Mutational analysis of a nanobody designed against a grass HMA domain-containing protein

The target was an HMA domain-containing protein from the Poaceae, with the sequence: MDYRQFYCMTLRMSIDCNGCYQKIRRALLQMQELESHLIDRKHGRVSVWGAFSPQDVAIKIRKRTNRRVEILELREAAGPGGGDEQGAGGGQMPPN

The starting binder was a nanobody (VHH), with the sequence: EVQLVESGGGLVQAGGSLRLSCVASGIEEIPNNMAWYRQPPGNERDWVATIRIRGTKYADSVKGRFTVSRDNAKNTLYLQMNSLEPEDTATYYCWDRFFDIWGQGTLVTVSS

The predicted pose of the binder on its target:
Amino acid sequence: MDYRQFYCMTLRMSIDCNGCYQKIRRALLQMQELESHLIDRKHGRVSVWGAFSPQDVAIKIRKRTNRRVEILELREAAGPGGGDEQGAGGGQMPPN
Amino acid sequence: EVQLVESGGGLVQAGGSLRLSCVASGIEEIPNNMAWYRQPPGNERDWVATIRIRGTKYADSVKGRFTVSRDNAKNTLYLQMNSLEPEDTATYYCWDRFFDIWGQGTLVTVSS
Repeated sequence: MDYRQFYCMTLRMSIDCNGCYQKIRRALLQMQELESHLIDRKHGRVSVWGAFSPQDVAIKIRKRTNRRVEILELREAAGPGGGDEQGAGGGQMPPN
Repeated sequence: EVQLVESGGGLVQAGGSLRLSCVASGIEEIPNNMAWYRQPPGNERDWVATIRIRGTKYADSVKGRFTVSRDNAKNTLYLQMNSLEPEDTATYYCWDRFFDIWGQGTLVTVSS
């Protein structure tokens, strides 16, 4: 199987007001290469998932939000599977 | 700490409906890449549905009967289950891609 490389990337960004949050949120929603995102205001972090160039996305986010962006974490991630999401994670499953 | 808590499970007659909820706590906004899974008694966990920014996907076995939605104001992901069948009996879990965490599950039993 030949799949595009997906990443889960976490950025440090200052998110100290609702206007800042909304600007970041709108910018992320306009970027088609970002299949999903998570904005963690409490810790000043933005996570994105998709098939993208990490440096290009970080630069694009900085340009669209006019805010400093620091890549904190980058991990390779499973892309959308062929008809299901069975690669959903190795996280701890609750006992039945 | 981020936690997912499912609720809304119970006993329902075949043909009936239930609405499951998955409430996310410890974050201000529900993540936009989440999924529902289910584990029938004595069986492996099966994927049910995934919601992403640009749409949802469903397992073939639930298409047309189940609908995923979310309420951002309540940090809640929903699974609306209609036309339930005994084969839908399972513990239902929500899962988040970014934190790679699961909820504790909510039991759905569909009786004949």

The site centred on two target strands, E35 to I39 and S47 to W49, together with C8, the helical residues Y21 and L29, and a glycine-rich tail. The nanobody met the strands with its three CDR loops, while its framework lay mainly against the tail. Residues are numbered sequentially along each chain, not by an antibody scheme. All structures and binding effects described here were predicted by computation, and none was measured in the laboratory. Each variant was made from, and compared with, the best design up to that point, termed the parent sequence.

Variant 1. P31V/N32W/R54S altered CDR1 and CDR2. Binder P31 had rested on target L38, binder N32 had contacted target S36 and hydrogen-bonded to H37, and binder R54 had bonded to the backbone of target L29. Incorporating these mutations was predicted to reduce affinity, and the parent sequence was kept. No reliable binding pose emerged. A bulky tryptophan may have fitted poorly against the strand, although its effect could not be separated from the others.

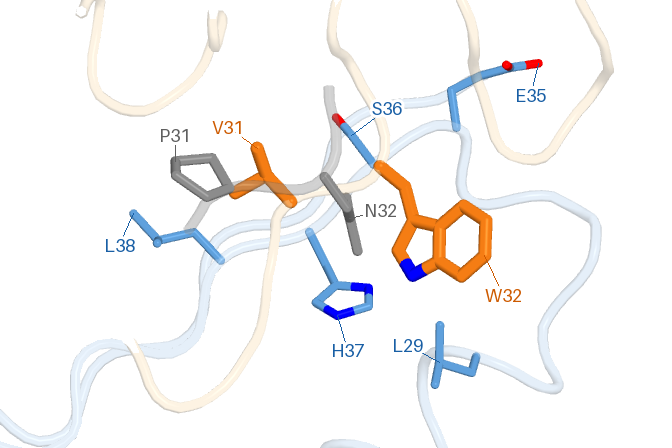
N32W and P31V beside target S36, H37 and L38, with old side chains in gray, new ones in orange and target residues in blue. Each close-up shows one of several predicted models, with close polar atoms joined by dashes; the text follows the consensus of the predictions, so the two can differ.

Variant 2. R54Y/F98E/D100S altered CDR2 and CDR3. Binder R54 had bonded to the backbone of target L29, and binder D100 to that of target G90 and G91. Binder F98 had nestled among target C8, S36 to L38 and S47 to W49. Our model estimated that the combination diminished binding, and it was discarded. The complex could not be modelled with confidence. Placing a charge in the largely nonpolar pocket occupied by F98 was a plausible cause, but was not tested alone.

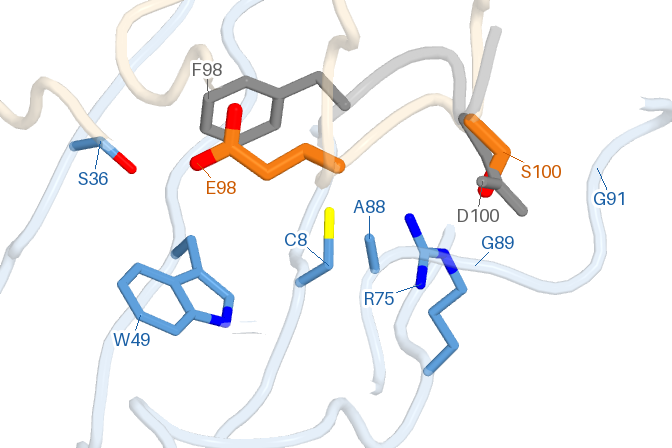
F98E and D100S, laid onto the parent's pose, near target C8, S36, W49, G89 and G91.

Variant 3. Consider N33G, which removed a CDR1 side chain that had hydrogen-bonded to target S36 and touched target W49. Relative to the parent sequence, predicted affinity was raised, and this variant became the new parent. The glycine only grazed target S36. Binder N32 gained a backbone hydrogen bond to that serine while losing a bond to target H37, and binder R54 bonded to the backbone of target L34. Glycine's flexibility may have let the loop settle differently, though the mixed gains and losses gave no clear explanation.

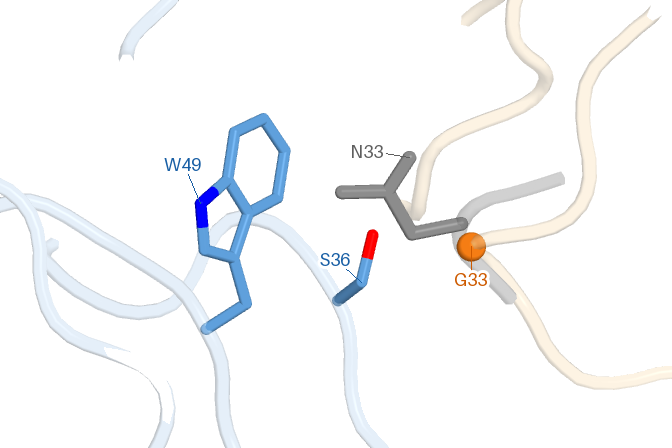
N33G beside target S36 and W49.

Variant 4. I53L changed a CDR2 residue that had lain against target L29 and E35 to H37, its backbone hydrogen-bonded to that of target E35. Incorporating I53L was predicted to boost affinity, and it was carried forward alongside N33G. Leucine kept the backbone bond and the contacts with target L29, E35 and S36. Elsewhere, binder T50 reached target W49 and binder R54 bonded to the backbone of target L29, while some framework contacts with the tail were lost. Leucine branches farther from the backbone than isoleucine and may have fitted this nonpolar niche more comfortably.

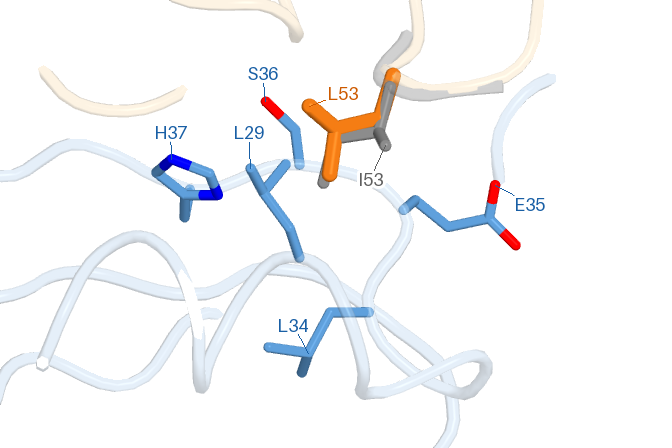
I53L among target L29, L34, E35, S36 and H37.

Variant 5. N32R/T50I/F98L changed one residue in each CDR. Binder N32 had made a backbone hydrogen bond to target S36, binder T50 had touched target W49 and bonded to the backbone of P80, and binder F98 had filled the pocket between the target strands. Our model estimated that these mutations greatly diminished binding, so they were dropped. No dependable pose was found. Crowding by arginine, loss of the threonine hydroxyl and a poorer fit in the pocket could each have contributed.

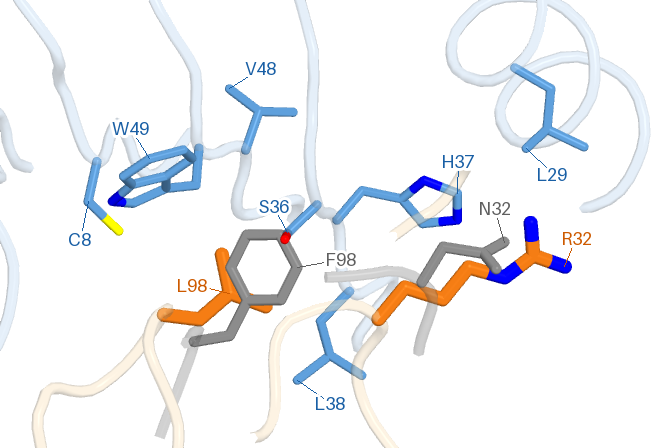
F98L and N32R near target C8, S36, H37, L38, V48 and W49.

Variant 6. Consider G33N/R52L/G55R, which restored the original asparagine and changed two CDR2 residues. Binder G33 had only brushed target S36 and W49, and binder G55 had made no lasting contact. Binder R52 had formed a salt bridge with target E35 and touched W49 and P80. Relative to the parent sequence, predicted affinity was raised substantially, and all three mutations joined I53L in the new parent. Binder N33 again hydrogen-bonded to target S36, binder L52 lay against target E35 and W49, and binder R55 took over the salt bridge. This division of labour may have been favourable, with a nonpolar side chain beside the tryptophan and the charge supplied from a nearby position. No single mutation could be credited.

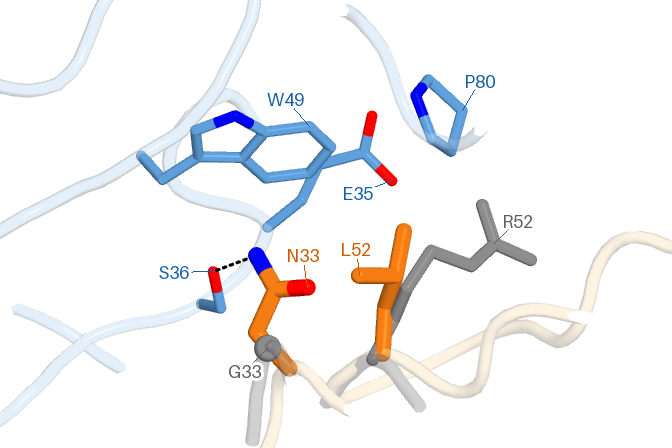
R52L and G33N near target E35, S36, W49 and P80.

Variant 7. I30M exchanged a CDR1 residue that had no persistent contact with the target. Incorporating it was predicted to leave affinity essentially unaltered, and the parent sequence was retained. Methionine likewise stayed clear of the target, which probably explained the tolerance, although neighbouring binder E29 lost contact with target L38 and I39.

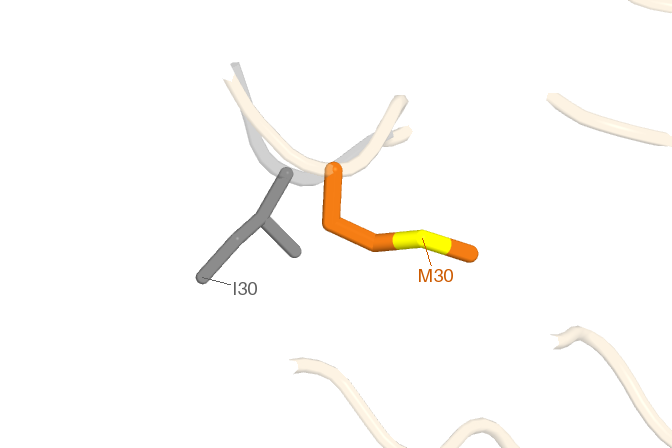
I30M, with no target residue near enough to be drawn.

Variant 8. R97I replaced a CDR3 arginine that had lain on target W49 and hydrogen-bonded to the backbone of target A78 and G79. Our model estimated that this sharply diminished binding, and it was not adopted. Isoleucine still touched target W49 and made a backbone hydrogen bond to target R75, but the bonds to the tail disappeared. Binder E29 also lost its packing with target Y21, L38 and I39. A short, branched side chain probably lacked the reach and the polar tip useful here.

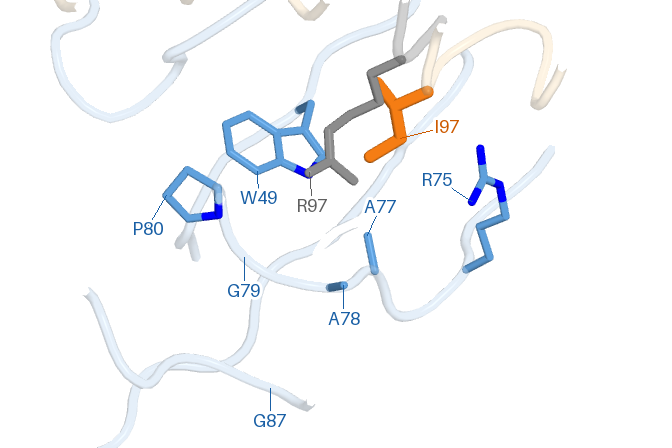
R97I near target W49, R75, A78 and G79.

Variant 9. Consider R97Y, at the same arginine that linked target W49 with the backbone of A78 and G79. Relative to the parent sequence, predicted affinity was neither appreciably raised nor lowered, so arginine was kept. The pose shifted, with tyrosine contacting target C8 and W49 and hydrogen-bonding to target R75. Taken with R97I, this suggested that the particular bonds to the tail, and the positive charge, were dispensable if the side chain was long and could hydrogen-bond elsewhere.

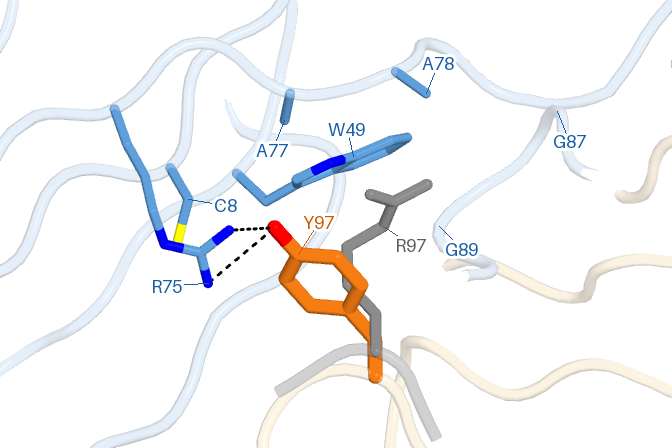
R97Y near target C8, W49, R75 and A78.

Variant 10. T50Y/L52H/F99T altered CDR2 and CDR3. Binder T50 had bonded to the backbone of target P80, binder L52 had touched target E35 and W49, and binder F99 had covered target L38. Incorporating these mutations was predicted to reduce affinity severely, and the parent sequence stood. The variant yielded no trustworthy pose. It enlarged position 50 and made two hydrophobic contact residues more polar, any of which might have been responsible.

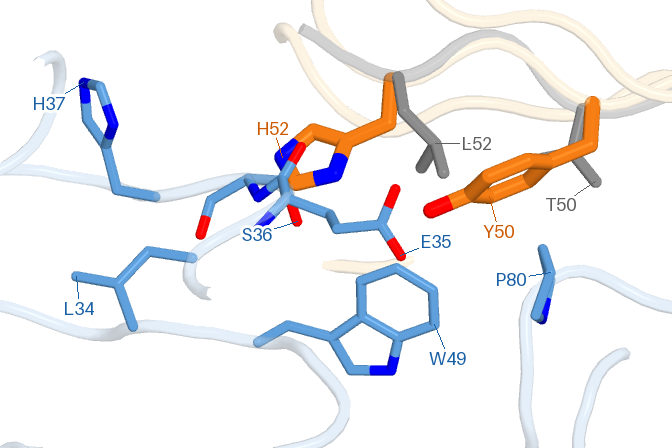
L52H and T50Y, laid onto the parent's pose, near target E35, S36, W49 and P80.

Variant 11. N32T changed the CDR1 residue that had touched target S36 and hydrogen-bonded to the backbone of target H37. Our model estimated that it did not appreciably change binding, and it was not carried forward. Threonine reproduced these interactions, suggesting that another small polar side chain could serve equally well against the strand.

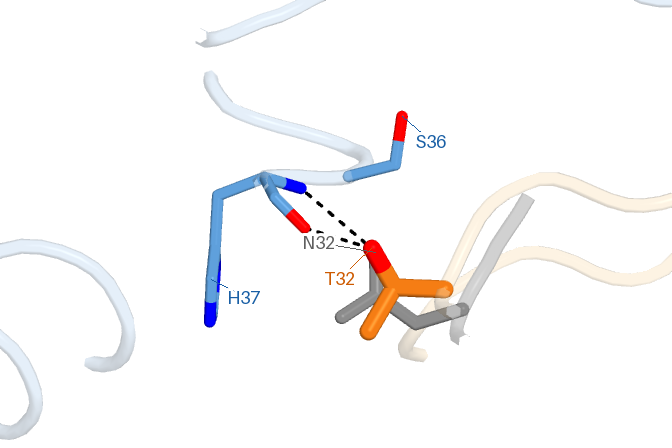
N32T beside target S36 and H37.

Variant 12. Consider N33S/L52F/F98Y. Binder N33 had hydrogen-bonded to target S36, binder L52 had lain against target E35 and W49, and binder F98 had occupied the pocket between the strands. Relative to the parent sequence, predicted affinity was lowered markedly, and the mutations were discarded. Serine made only glancing contact, and binder F52 touched target W49 and P80 but not E35. Tyrosine stayed in the pocket and added hydrogen bonds to target S36, H37 and W49, while binder E29 lost its packing with the target. The cost of burying a hydroxyl may have offset the added bonds, but the other mutations could equally have caused the decline.

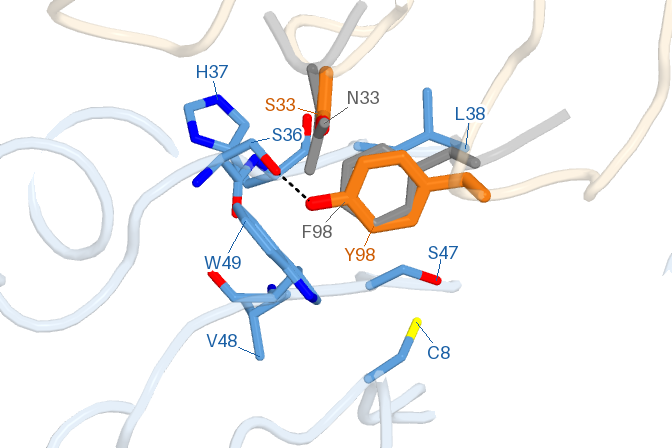
F98Y and N33S among target C8, S36, H37, L38, S47, V48 and W49.

Variant 13. L53R replaced the leucine that had sat against target L29 and E35 to H37 and paired with the backbone of E35. Incorporating L53R was predicted to reduce affinity greatly, so leucine remained. Arginine preserved the backbone pairing and added hydrogen bonds to the backbone of target L28, L29 and L34, while several binder contacts elsewhere were lost. The added bonds probably could not repay the cost of confining a long, charged side chain in a niche suited to leucine.

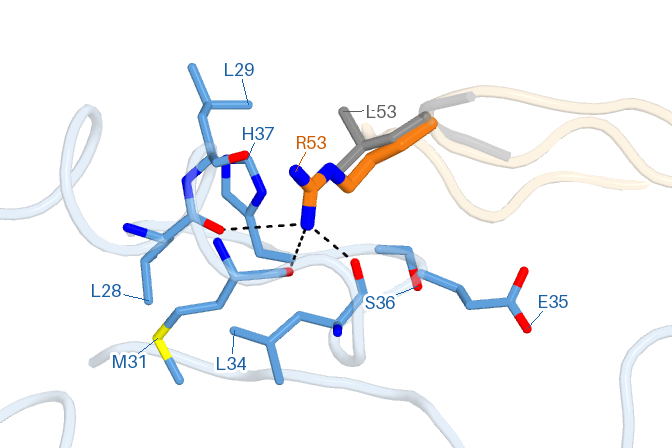
L53R among target L28, L29, L34, E35 and S36.

Variant 14. F98M exchanged the CDR3 ring that had contacted target C8, S36 to L38 and S47 to W49. Our model estimated that binding was about the same, and phenylalanine was retained. Methionine no longer reached target C8 or S36 but kept the remaining contacts. The pocket therefore appeared to accept a large, flexible nonpolar side chain in place of an aromatic ring.

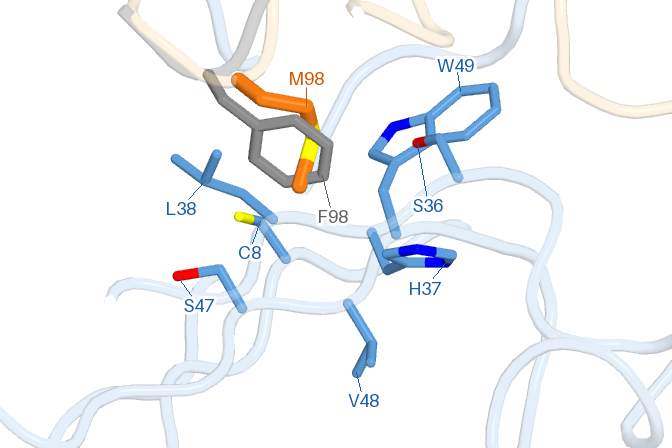
F98M among target H37, L38, S47, V48 and W49.

Variant 15. Consider N33L/W95H/F98S. Binder N33 had bonded to target S36, binder W95 had rested on target A88, and binder F98 had filled the pocket. Relative to the parent sequence, predicted affinity was much lower, and the variant was set aside. The nanobody shifted, bringing its V2 and I27 against target L38. Binder L33 and S98 touched only target W49, and binder H95 made no stable contact. Vacating the pocket may have displaced the binder, although the three mutations were not separated.

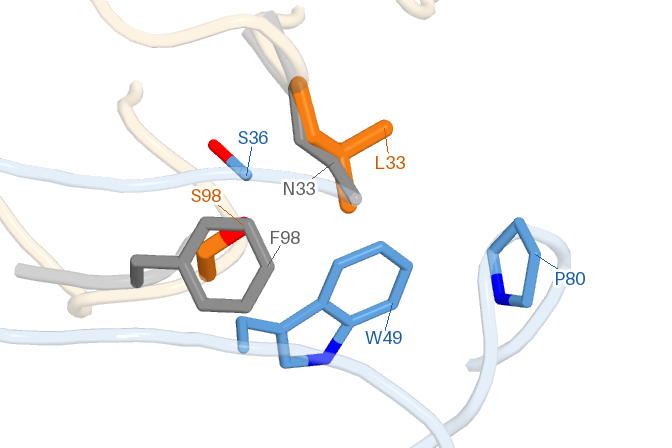
F98S and N33L near target S36, W49 and P80, with the parent binder laid onto the new pose.

Variant 16. L53S shortened the CDR2 side chain that had contacted target L29 and E35 to H37. Incorporating it was predicted to reduce affinity considerably, and the parent sequence was kept. Serine retained the backbone pairing with target E35 and added a hydrogen bond there, but lost the leucine's packing. As with arginine, polar bonds apparently could not replace a well-fitted hydrophobic side chain.

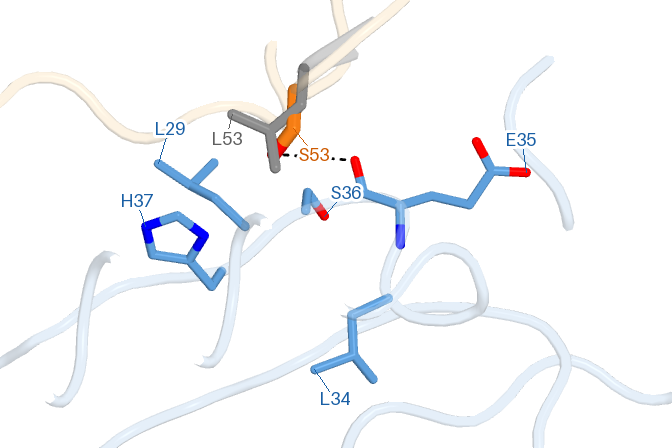
L53S near target L29, E35, S36 and H37.

The best design overall was variant 6, which differed from the starting nanobody by R52L/I53L/G55R. It was predicted to bind far better than the start, and its interface was modelled with confidence. Its sequence was: EVQLVESGGGLVQAGGSLRLSCVASGIEEIPNNMAWYRQPPGNERDWVATILLRRTKYADSVKGRFTVSRDNAKNTLYLQMNSLEPEDTATYYCWDRFFDIWGQGTLVTVSS

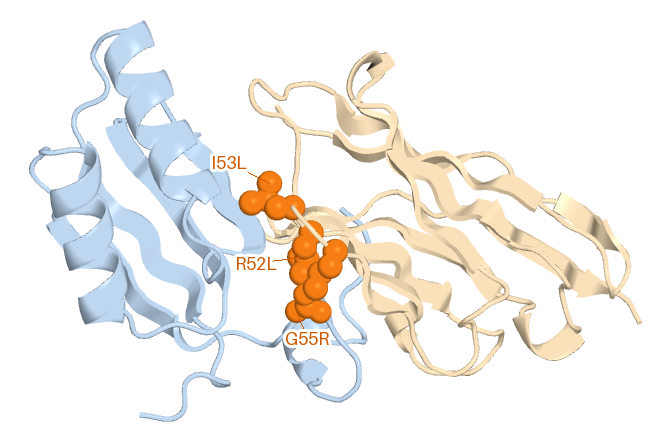
The final complex, with the target in pale blue, the binder in pale orange and the side chains that differ from the start as orange spheres.

Taken together, the predictions favoured a binder that paired with the backbone of target E35 and filled the niche beside target L29 from position 53. Leucine did best there, ahead of isoleucine, whereas arginine and serine were strongly disfavoured despite their extra hydrogen bonds. The pocket between the target strands suited phenylalanine or methionine at binder position 98. Other replacements there fared badly, but were only tested in combination. Beside target W49, binder position 97 favoured a long side chain with a polar tip, such as arginine or tyrosine, over isoleucine.

Around these positions, the predictions supported asparagine or threonine at binder position 32, facing the backbone of target H37. They also favoured L52 against target W49 and R55 paired with target E35, introduced together with the return of N33 opposite target S36. Binder position 30 lay off the interface and tolerated methionine. The changes to avoid, on this computed evidence, were those that traded hydrophobic packing for polar contacts or left the target's nonpolar niches unfilled.